Target, a DUF2288 domain-containing protein from Halothiobacillus: MTNELFPDDLSPDDLTPEERWSLFAGQTARIEWRELAPLFARGQVVLVDPALDLVDVAVAVADDNKSLVESWMQKAQFGLLDTKTAGTWAEGHTPIWAVVVHPWVLAQARQIQ

Starting nanobody, numbered sequentially along the chain: QVQLQESGGGLVQSGGSLRLSCAASRNISDFFGMGWYRQAPGNQRELVASIYGNGNKDYVDSVKGRFTISRDIAENTVYLQMNSLNPEDTAVYYCKGEDIINFKEVDYWGKGTQVTVSS

Here is the predicted structure of the unmutated complex.
């Protein structure tokens, strides 16, 4: 258990929807390309469209919400990180936010607010 | 504490086969990757094969076509099937498990198993 604020033996099924969302929100972080690059090479980085809330997507993936994920894929809002976008991120000028949902890292470019 | 235990090493004739096993103390589907490394005396430890959480695999060129990495999630075990062994494959083979915690790599290593290939 990486978050010591949660009780021992608590499973994801025991969390309220708000608690589950808060868990992923707390695990969402800004990341540098050098940390993503090995995961990209392994095919483990998912690109999430800037119009989507990254934490909402993380919850849907973790809940195995196939219909919602499929709808995002059909709209090209969710999919494996492509080489062109990865090249842009590798230039080091793109603020990238990410969250881990095993075995994936979900990543999204954001403008700094 | 994560523990990895290798088995299946031993002495084998050139051209023979061995299957290495790596049993994990936790669910291997929770790793971002697992792999086999080897170290011969006087050499640096080198990657042999990796299997990632999404099922993708990598091999060092010298073992392609001869070695196969696989996993059995239900048994929490990763395997390395080694065929067409030659004396250059002689080494201690180590299992590695890799996790990403707060976007930092956390590596777990087994104690190693000796593979010796005689001519």
């Amino acid at each position: 258990m990486t978050n010591e604020l949660f009780p021992d033996d608590l499973s994801p099924d025991d969390l309220t929807p708000e608690e589950r969302w808060s868990l992923f929100a707390g695990q969402t972080a800004r990341i540098e390309w050098r940390e993503l690059a090995p995961l990209f090479a392994r095919g483990q980085v998912v690109l999430v469209d800037p119009a989507l809330d990254l934490v909402d997507v993380a919850v849907a993936v973790a809940d195995d919400n196939k219909s919602l994920v499929e709808s995002w894929m059909q709209k090209a809002q969710f999919g494996l990180l492509d080489t062109k976008t990865a090249g842009t991120w590798a230039e080091g000028h793109t603020p990238i936010w990410a969250v881990v949902v095993h075995p994936w890292v979900l990543a999204q470019a954001r403008q700094i607010q | 504490q994560v523990q990895l235990q290798e088995s299946g090493g031993g002495l084998v004739q050139s051209g023979g086969s061995l299957r290495l096993s790596c049993a994990a103390s936790r669910n291997i589907s929770d790793f971002f990757g697992m792999g086999w490394y080897r170290q011969a005396p006087g050499n640096q430890r080198e990657l042999v094969a990796s299997i990632y959480g999404n099922g993708n695999k990598d091999y060092v060129d010298s073992v392609k076509g001869r070695f196969t990495i696989s996993r059995d999630i239900a048994e929490n075990t990763v395997y390395l099937q080694m065929n067409s062994l030659n004396p250059e494959d002689t080494a201690v083979y180590y299992c590695k498990g890799e996790d990403i915690i707060n976007f930092k790599e956390v590596d777990y290593w087994g104690k190693g198993t000796q593979v010796t290939v005689s001519s």

All structures and outcomes here were computed predictions, with none measured in an experiment.

## Candidate 1: G53I/N54S

In the binder's CDR2, G53I/N54S was predicted to be strongly damaging. N54 had hydrogen-bonded to the backbone of target R42 and G43 and rested against target W104, while G53 grazed target Q44 and P103. The candidate had no reliable pose. Serine may have been too short, or isoleucine too bulky.

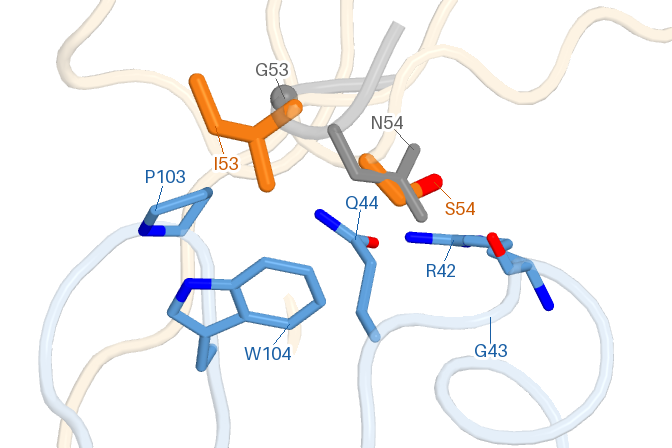
G53I/N54S overlaid on the template pose, with old side chains gray, new ones orange, and target R42, G43, Q44, P103 and W104 blue. Only one of the repeated predictions is pictured each time, with dashes for its possible hydrogen bonds; the text counts only contacts that most of the models share.

## Candidate 2: F103G

The CDR3 substitution F103G was predicted to be severely damaging. Binder F103 had covered a hydrophobic patch formed by target A29, I31, A98, V99 and V100. Without the ring, the complex was no longer confidently modelled, suggesting that this template depended on its packing.

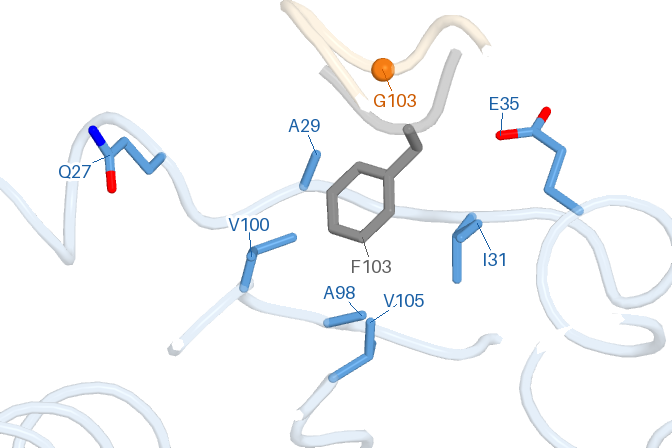
F103G overlaid on the template pose, near target A29, I31, A98 and V100.

## Candidate 3: F32N/N56Q

Predictions marked F32N/N56Q as highly damaging. In CDR1, binder F32 had nestled among target L39, V100 and H102 through V105, while binder N56 hydrogen-bonded to the target R42 backbone. No dependable pose remained. Burying a polar asparagine was plausibly costly, though the longer glutamine could also have contributed.

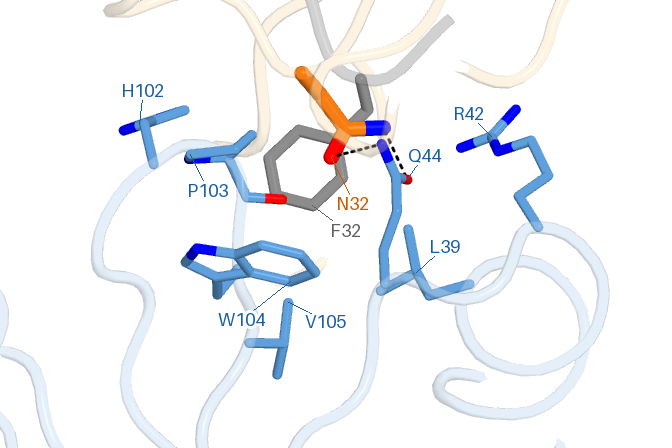
F32N with target L39, H102, P103, W104 and V105.

## Candidate 4: Y52P

Y52P, in CDR2, was predicted to be very damaging. The binder's tyrosine had leaned against R42 on a target helix, and the candidate could not be placed confidently. Proline removed that aromatic surface and may also have distorted the loop.

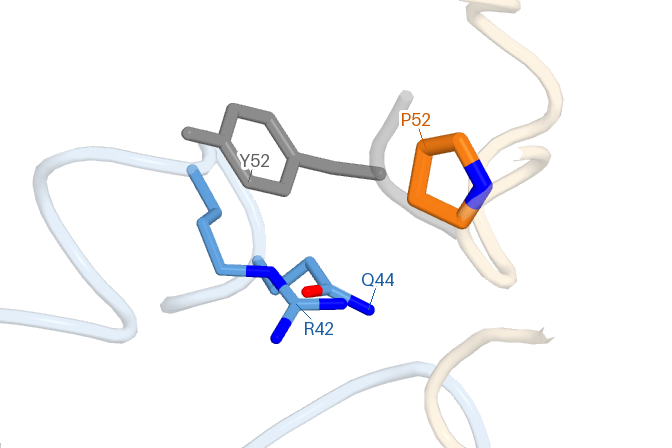
Y52P beside target R42 and Q44.

## Candidate 5: Y52H/N54M

Together, Y52H/N54M had a strongly damaging predicted effect, leaving the pose uncertain. Histidine offered target R42 a smaller ring, and methionine could not reproduce the asparagine's hydrogen bonds to the target backbone at R42 and G43. Either change could have been responsible.

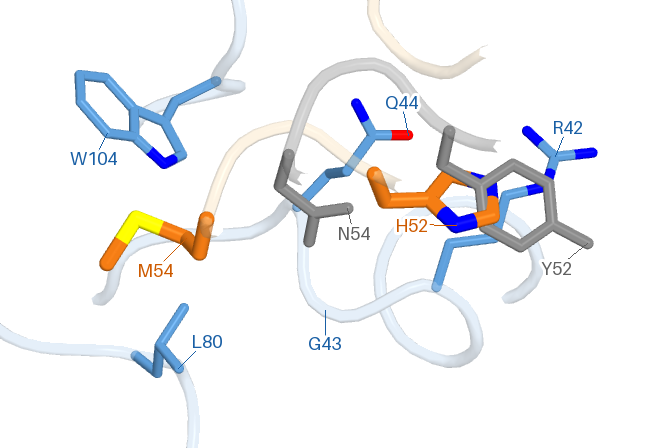
Y52H/N54M with target R42, G43, Q44 and W104.

## Candidate 6: F32K

On its own, F32K was predicted to be severely damaging, and no trustworthy pose emerged. A charged side chain replaced the ring that had sat against target L39, V100 and V105. As with asparagine, the likely problem was polarity in a largely hydrophobic site.

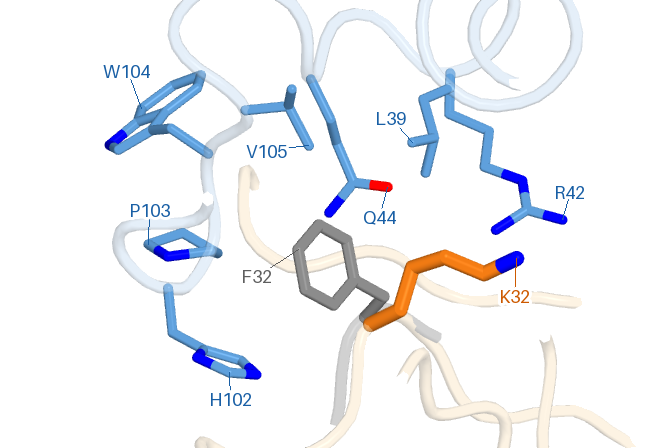
F32K overlaid on the template pose, among target L39, H102, P103 and V105.

## Candidate 7: I100L/F103L

The CDR3 pair I100L/F103L was predicted to be advantageous and became the template. Binder I100 had only brushed target L39, whereas L100 packed against target L39 and V100. Binder L103 kept a reduced footprint on target A29 and A98. Leucine branches farther from the backbone than isoleucine, which may have improved the fit at position 100, but neither substitution was tested alone.

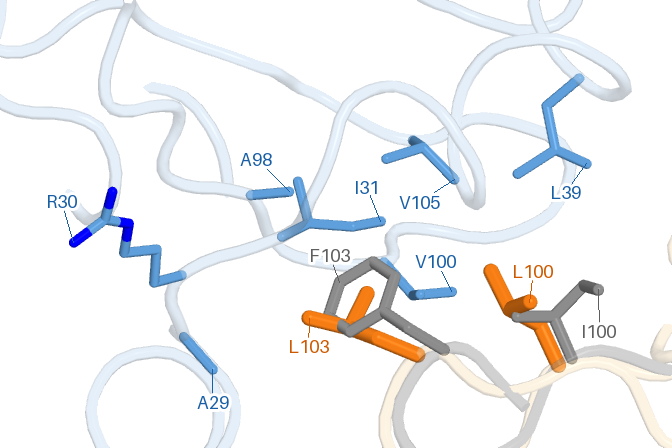
I100L/F103L with target A29, I31, L39, A98 and V100.

## Candidate 8: N54L/L103F

Against the new template, N54L/L103F was predicted to be highly damaging, with no reliable pose. Leucine could not make binder N54's hydrogen bonds to target R42 and G43. That loss seemed a likely cause, although the restored phenylalanine might also have fitted poorly beside binder L100.

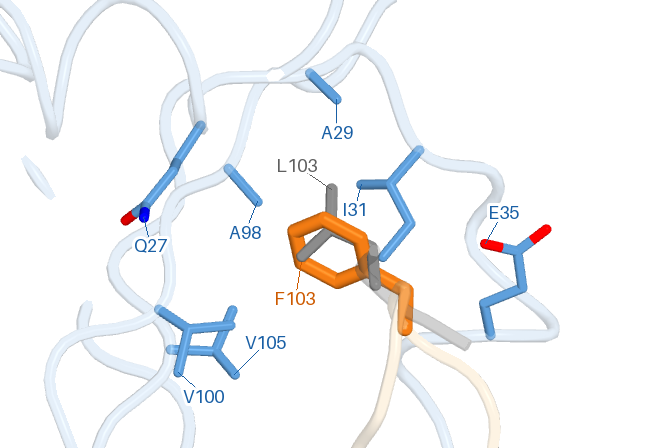
L103F near target A29, I31, A98 and V100.

## Candidate 9: R26N/L103G

R26N/L103G came out as advantageous in the prediction, and both substitutions were carried forward. Binder position 26, in CDR1, had no consistent target contact before or after. G103 only skimmed target A29, R30, I31 and E35, but binder L100 exchanged target L39 for I31 and V105, and binder E105 gained a backbone hydrogen bond to target E35.

Glycine may have let CDR3 settle differently, though R26N's share was unknown. The contrast with candidate 2 suggested that a large side chain at 103 became dispensable once L100 supplied hydrophobic packing.

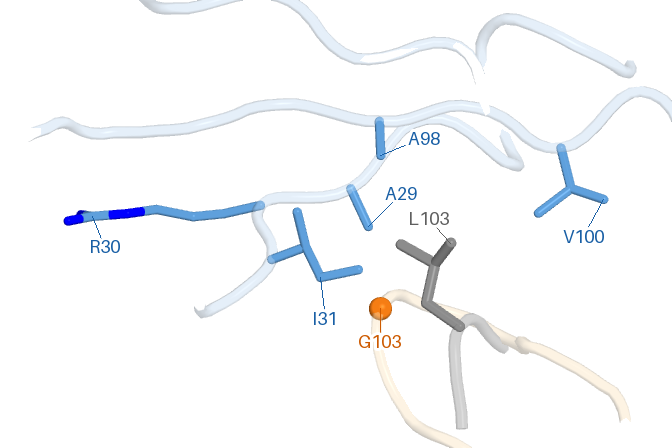
L103G with target A29, R30, I31, A98 and V100.

## Candidate 10: Y52R/D99Y

The prediction for Y52R/D99Y was strongly damaging, and the binder's placement became uncertain. Arginine would have brought a positive charge beside target R42, while tyrosine replaced the CDR3 aspartate that hydrogen-bonded to target H102. Both were plausible liabilities.

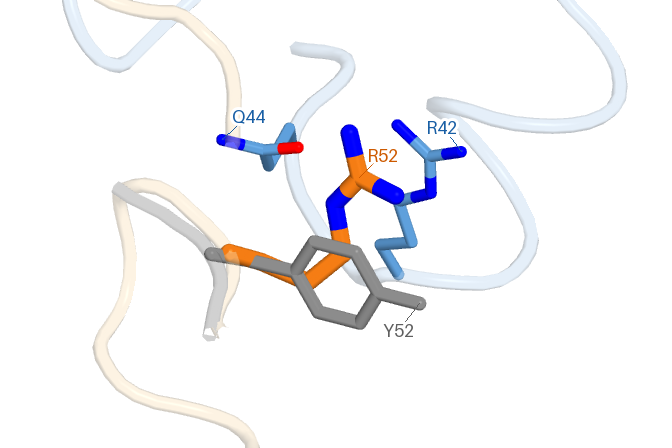
Y52R overlaid on the template pose, beside target R42 and Q44.

## Candidate 11: G53Y/N54E

G53Y/N54E was predicted to be very damaging and yielded no convincing complex. In this template, binder N54 donated a hydrogen bond to the target R42 backbone, which a charged glutamate could not do. Tyrosine may also have crowded target Q44 and P103.

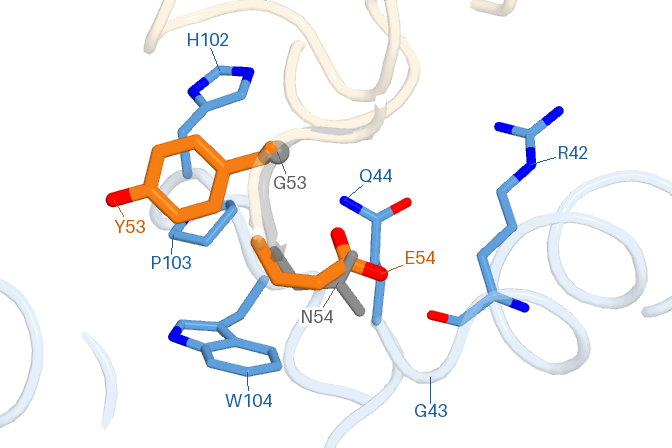
G53Y/N54E overlaid on the template pose, near target R42, G43, Q44 and P103.

## Candidate 12: F32L

The single substitution F32L was predicted to be strongly advantageous and joined the template. Leucine retained the packing against target L39, V100, H102, P103 and V105 and the backbone hydrogen bond to target Q44, while giving up the ring's packing on Q44 and W104. Binder L100 also regained target L39. A smaller, still hydrophobic side chain may have let CDR1 and CDR3 share this surface more comfortably.

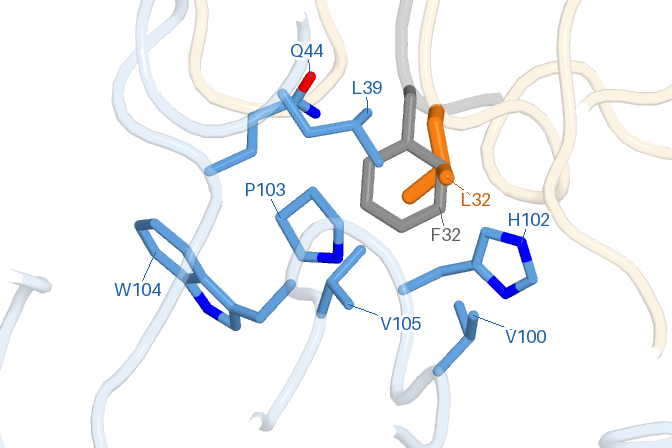
F32L among target L39, Q44, V100, H102, P103, W104 and V105.

## Candidate 13: N56Q

N56Q alone was predicted to be severely damaging, with no dependable pose. Binder N56 had hydrogen-bonded to the target R42 backbone. Glutamine kept the amide but added a methylene, so the result suggested that this contact needed a particular reach as well as polarity.

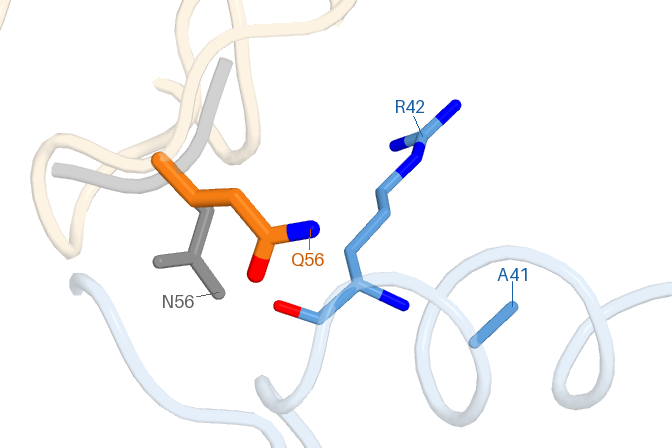
N56Q overlaid on the template pose, beside target A41 and R42.

## Candidate 14: L100K

In CDR3, L100K had a highly damaging predicted effect. The leucine had lain against target I31, L39, V100 and V105, and the candidate could not be positioned reliably. These nonpolar residues probably offered nothing to offset burying lysine's charge.

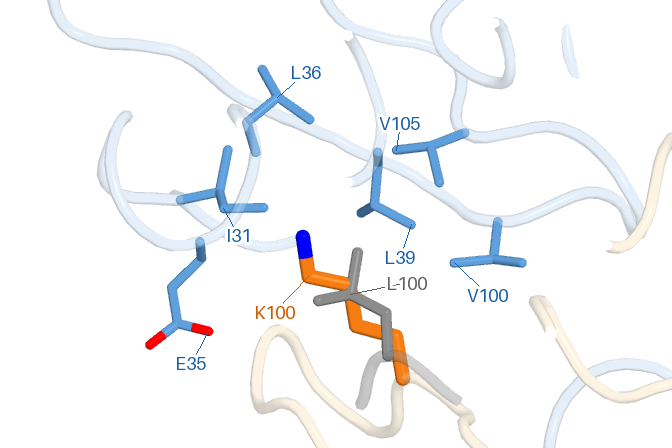
L100K overlaid on the template pose, among target I31, L39, V100 and V105.

## Candidate 15: L32N/N54Q

Combining L32N/N54Q was predicted to be strongly damaging and left the pose unresolved. Asparagine resembles leucine in size but presumably suited target L39, V100 and V105 poorly. Glutamine may also have overshot the target backbone at R42 and G43.

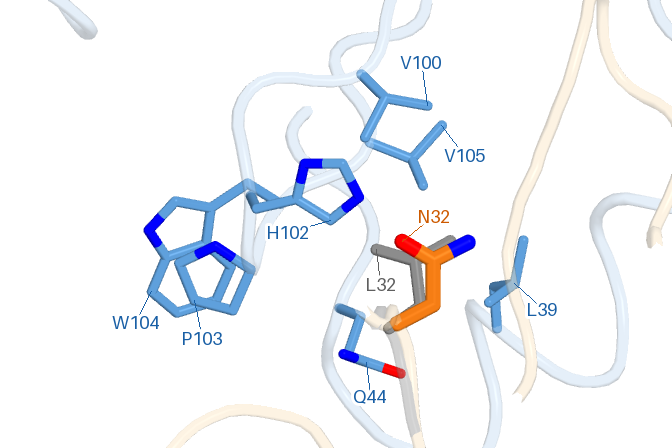
L32N overlaid on the template pose, with target L39, V100, P103 and V105.

## Candidate 16: L100E/G103A

Predictions rated L100E/G103A as very damaging, without a credible pose. Glutamate, like lysine before it, would have placed a charge against target L39, V100 and V105. Any additional cost of alanine at binder position 103 could not be separated.

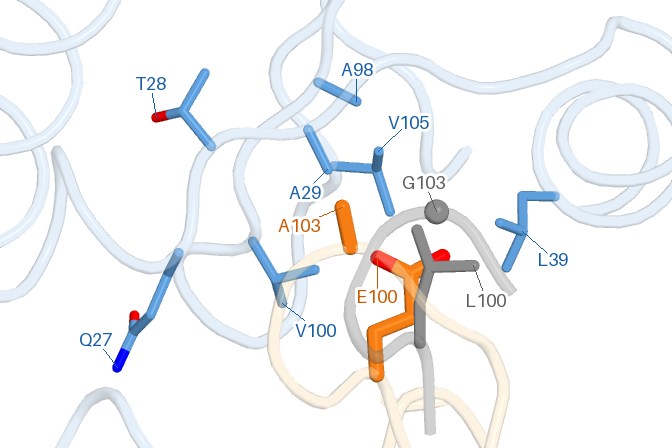
L100E/G103A overlaid on the template pose, near target A29, L39, V100 and V105.

## Candidate 17: F31Y/G103D

F31Y/G103D was predicted to be severely damaging. Binder F31 had only grazed target H102, and G103 had lightly touched target A29 through I31 and E35. With no reliable new pose, these slight contacts did not explain the result.

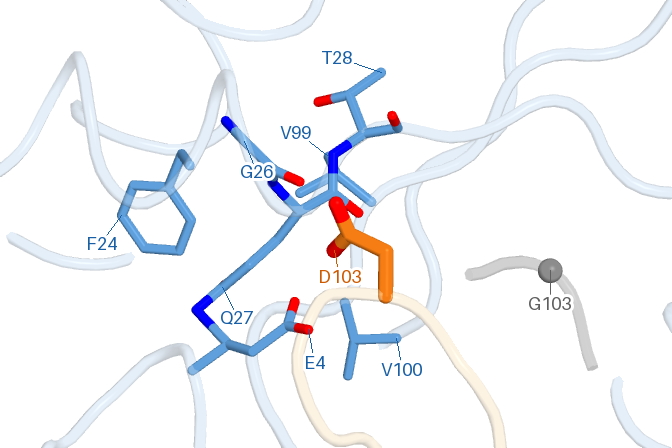
G103D overlaid on the template pose, near target Q27, T28, V99 and V100.

## Candidate 18: D30F/F31L

The CDR1 pair D30F/F31L was predicted to be highly damaging, and the pose shifted. Binder D30's backbone hydrogen bond to target H102 disappeared, and neither new residue held a consistent contact. Binder L32 also lost target V100, and binder K104 lost its packing on target E35. The original pair may have helped to position CDR1.

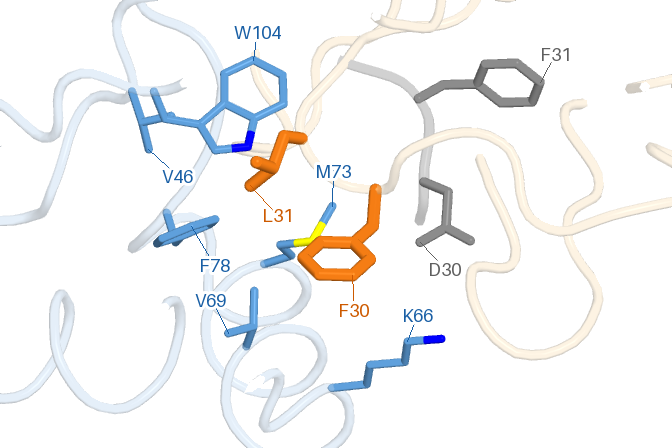
D30F/F31L with the old binder overlaid on the new pose, near target V46, V69, M73, F78 and W104.

## Candidate 19: E98Y/G103I

For E98Y/G103I, the predicted effect was strongly damaging, and no confident placement was found. Tyrosine could not replace binder E98's salt bridge to target R42. Isoleucine may also have restricted CDR3 where glycine had allowed flexibility.

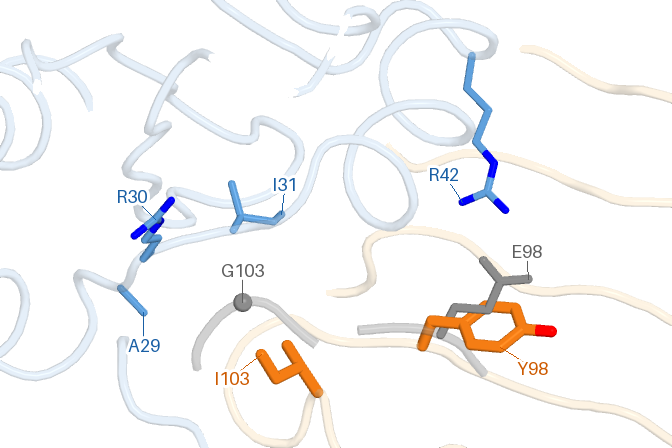
E98Y/G103I overlaid on the template pose, with target A29, R30, I31 and R42.

## Final template

The best design came from candidate 12 and carried R26N/F32L/I100L/F103G. Together, these were predicted to be strongly advantageous over the start, with a confidently modelled interface.

Final sequence: QVQLQESGGGLVQSGGSLRLSCAASNNISDFLGMGWYRQAPGNQRELVASIYGNGNKDYVDSVKGRFTISRDIAENTVYLQMNSLNPEDTAVYYCKGEDLINGKEVDYWGKGTQVTVSS

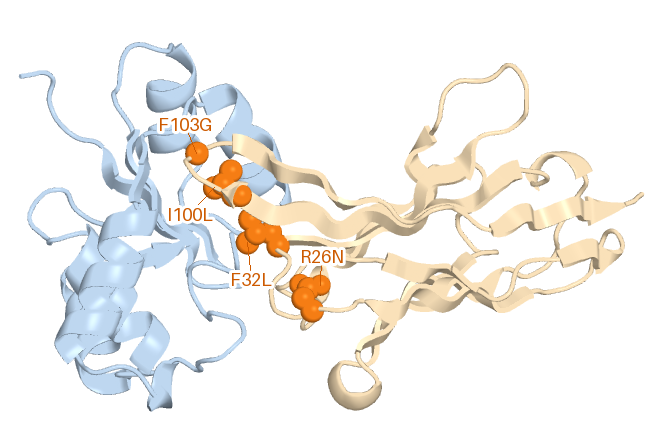
The whole final complex, with the target pale blue, the binder pale orange and side chains that differ from the start as orange spheres.

The predictions favored leucines at binder positions 32 and 100, sharing the hydrophobic surface around target L39, V100 and V105. Around target R42, they favored keeping the binder's aromatic Y52, the short amides of N54 and N56, and acidic E98. Binder D30 and D99 supplied hydrogen bonds to target H102. Of these retained residues, only Y52 and N56 were tested individually.

Glycine at binder position 103 was favored only in a design that also carried L100 and N26. The changes the predictions most clearly argued against were charge at binder positions 32 or 100, proline at 52, a longer amide at 56, and removing the side chain at 103 before another residue could cover the nearby hydrophobic surface.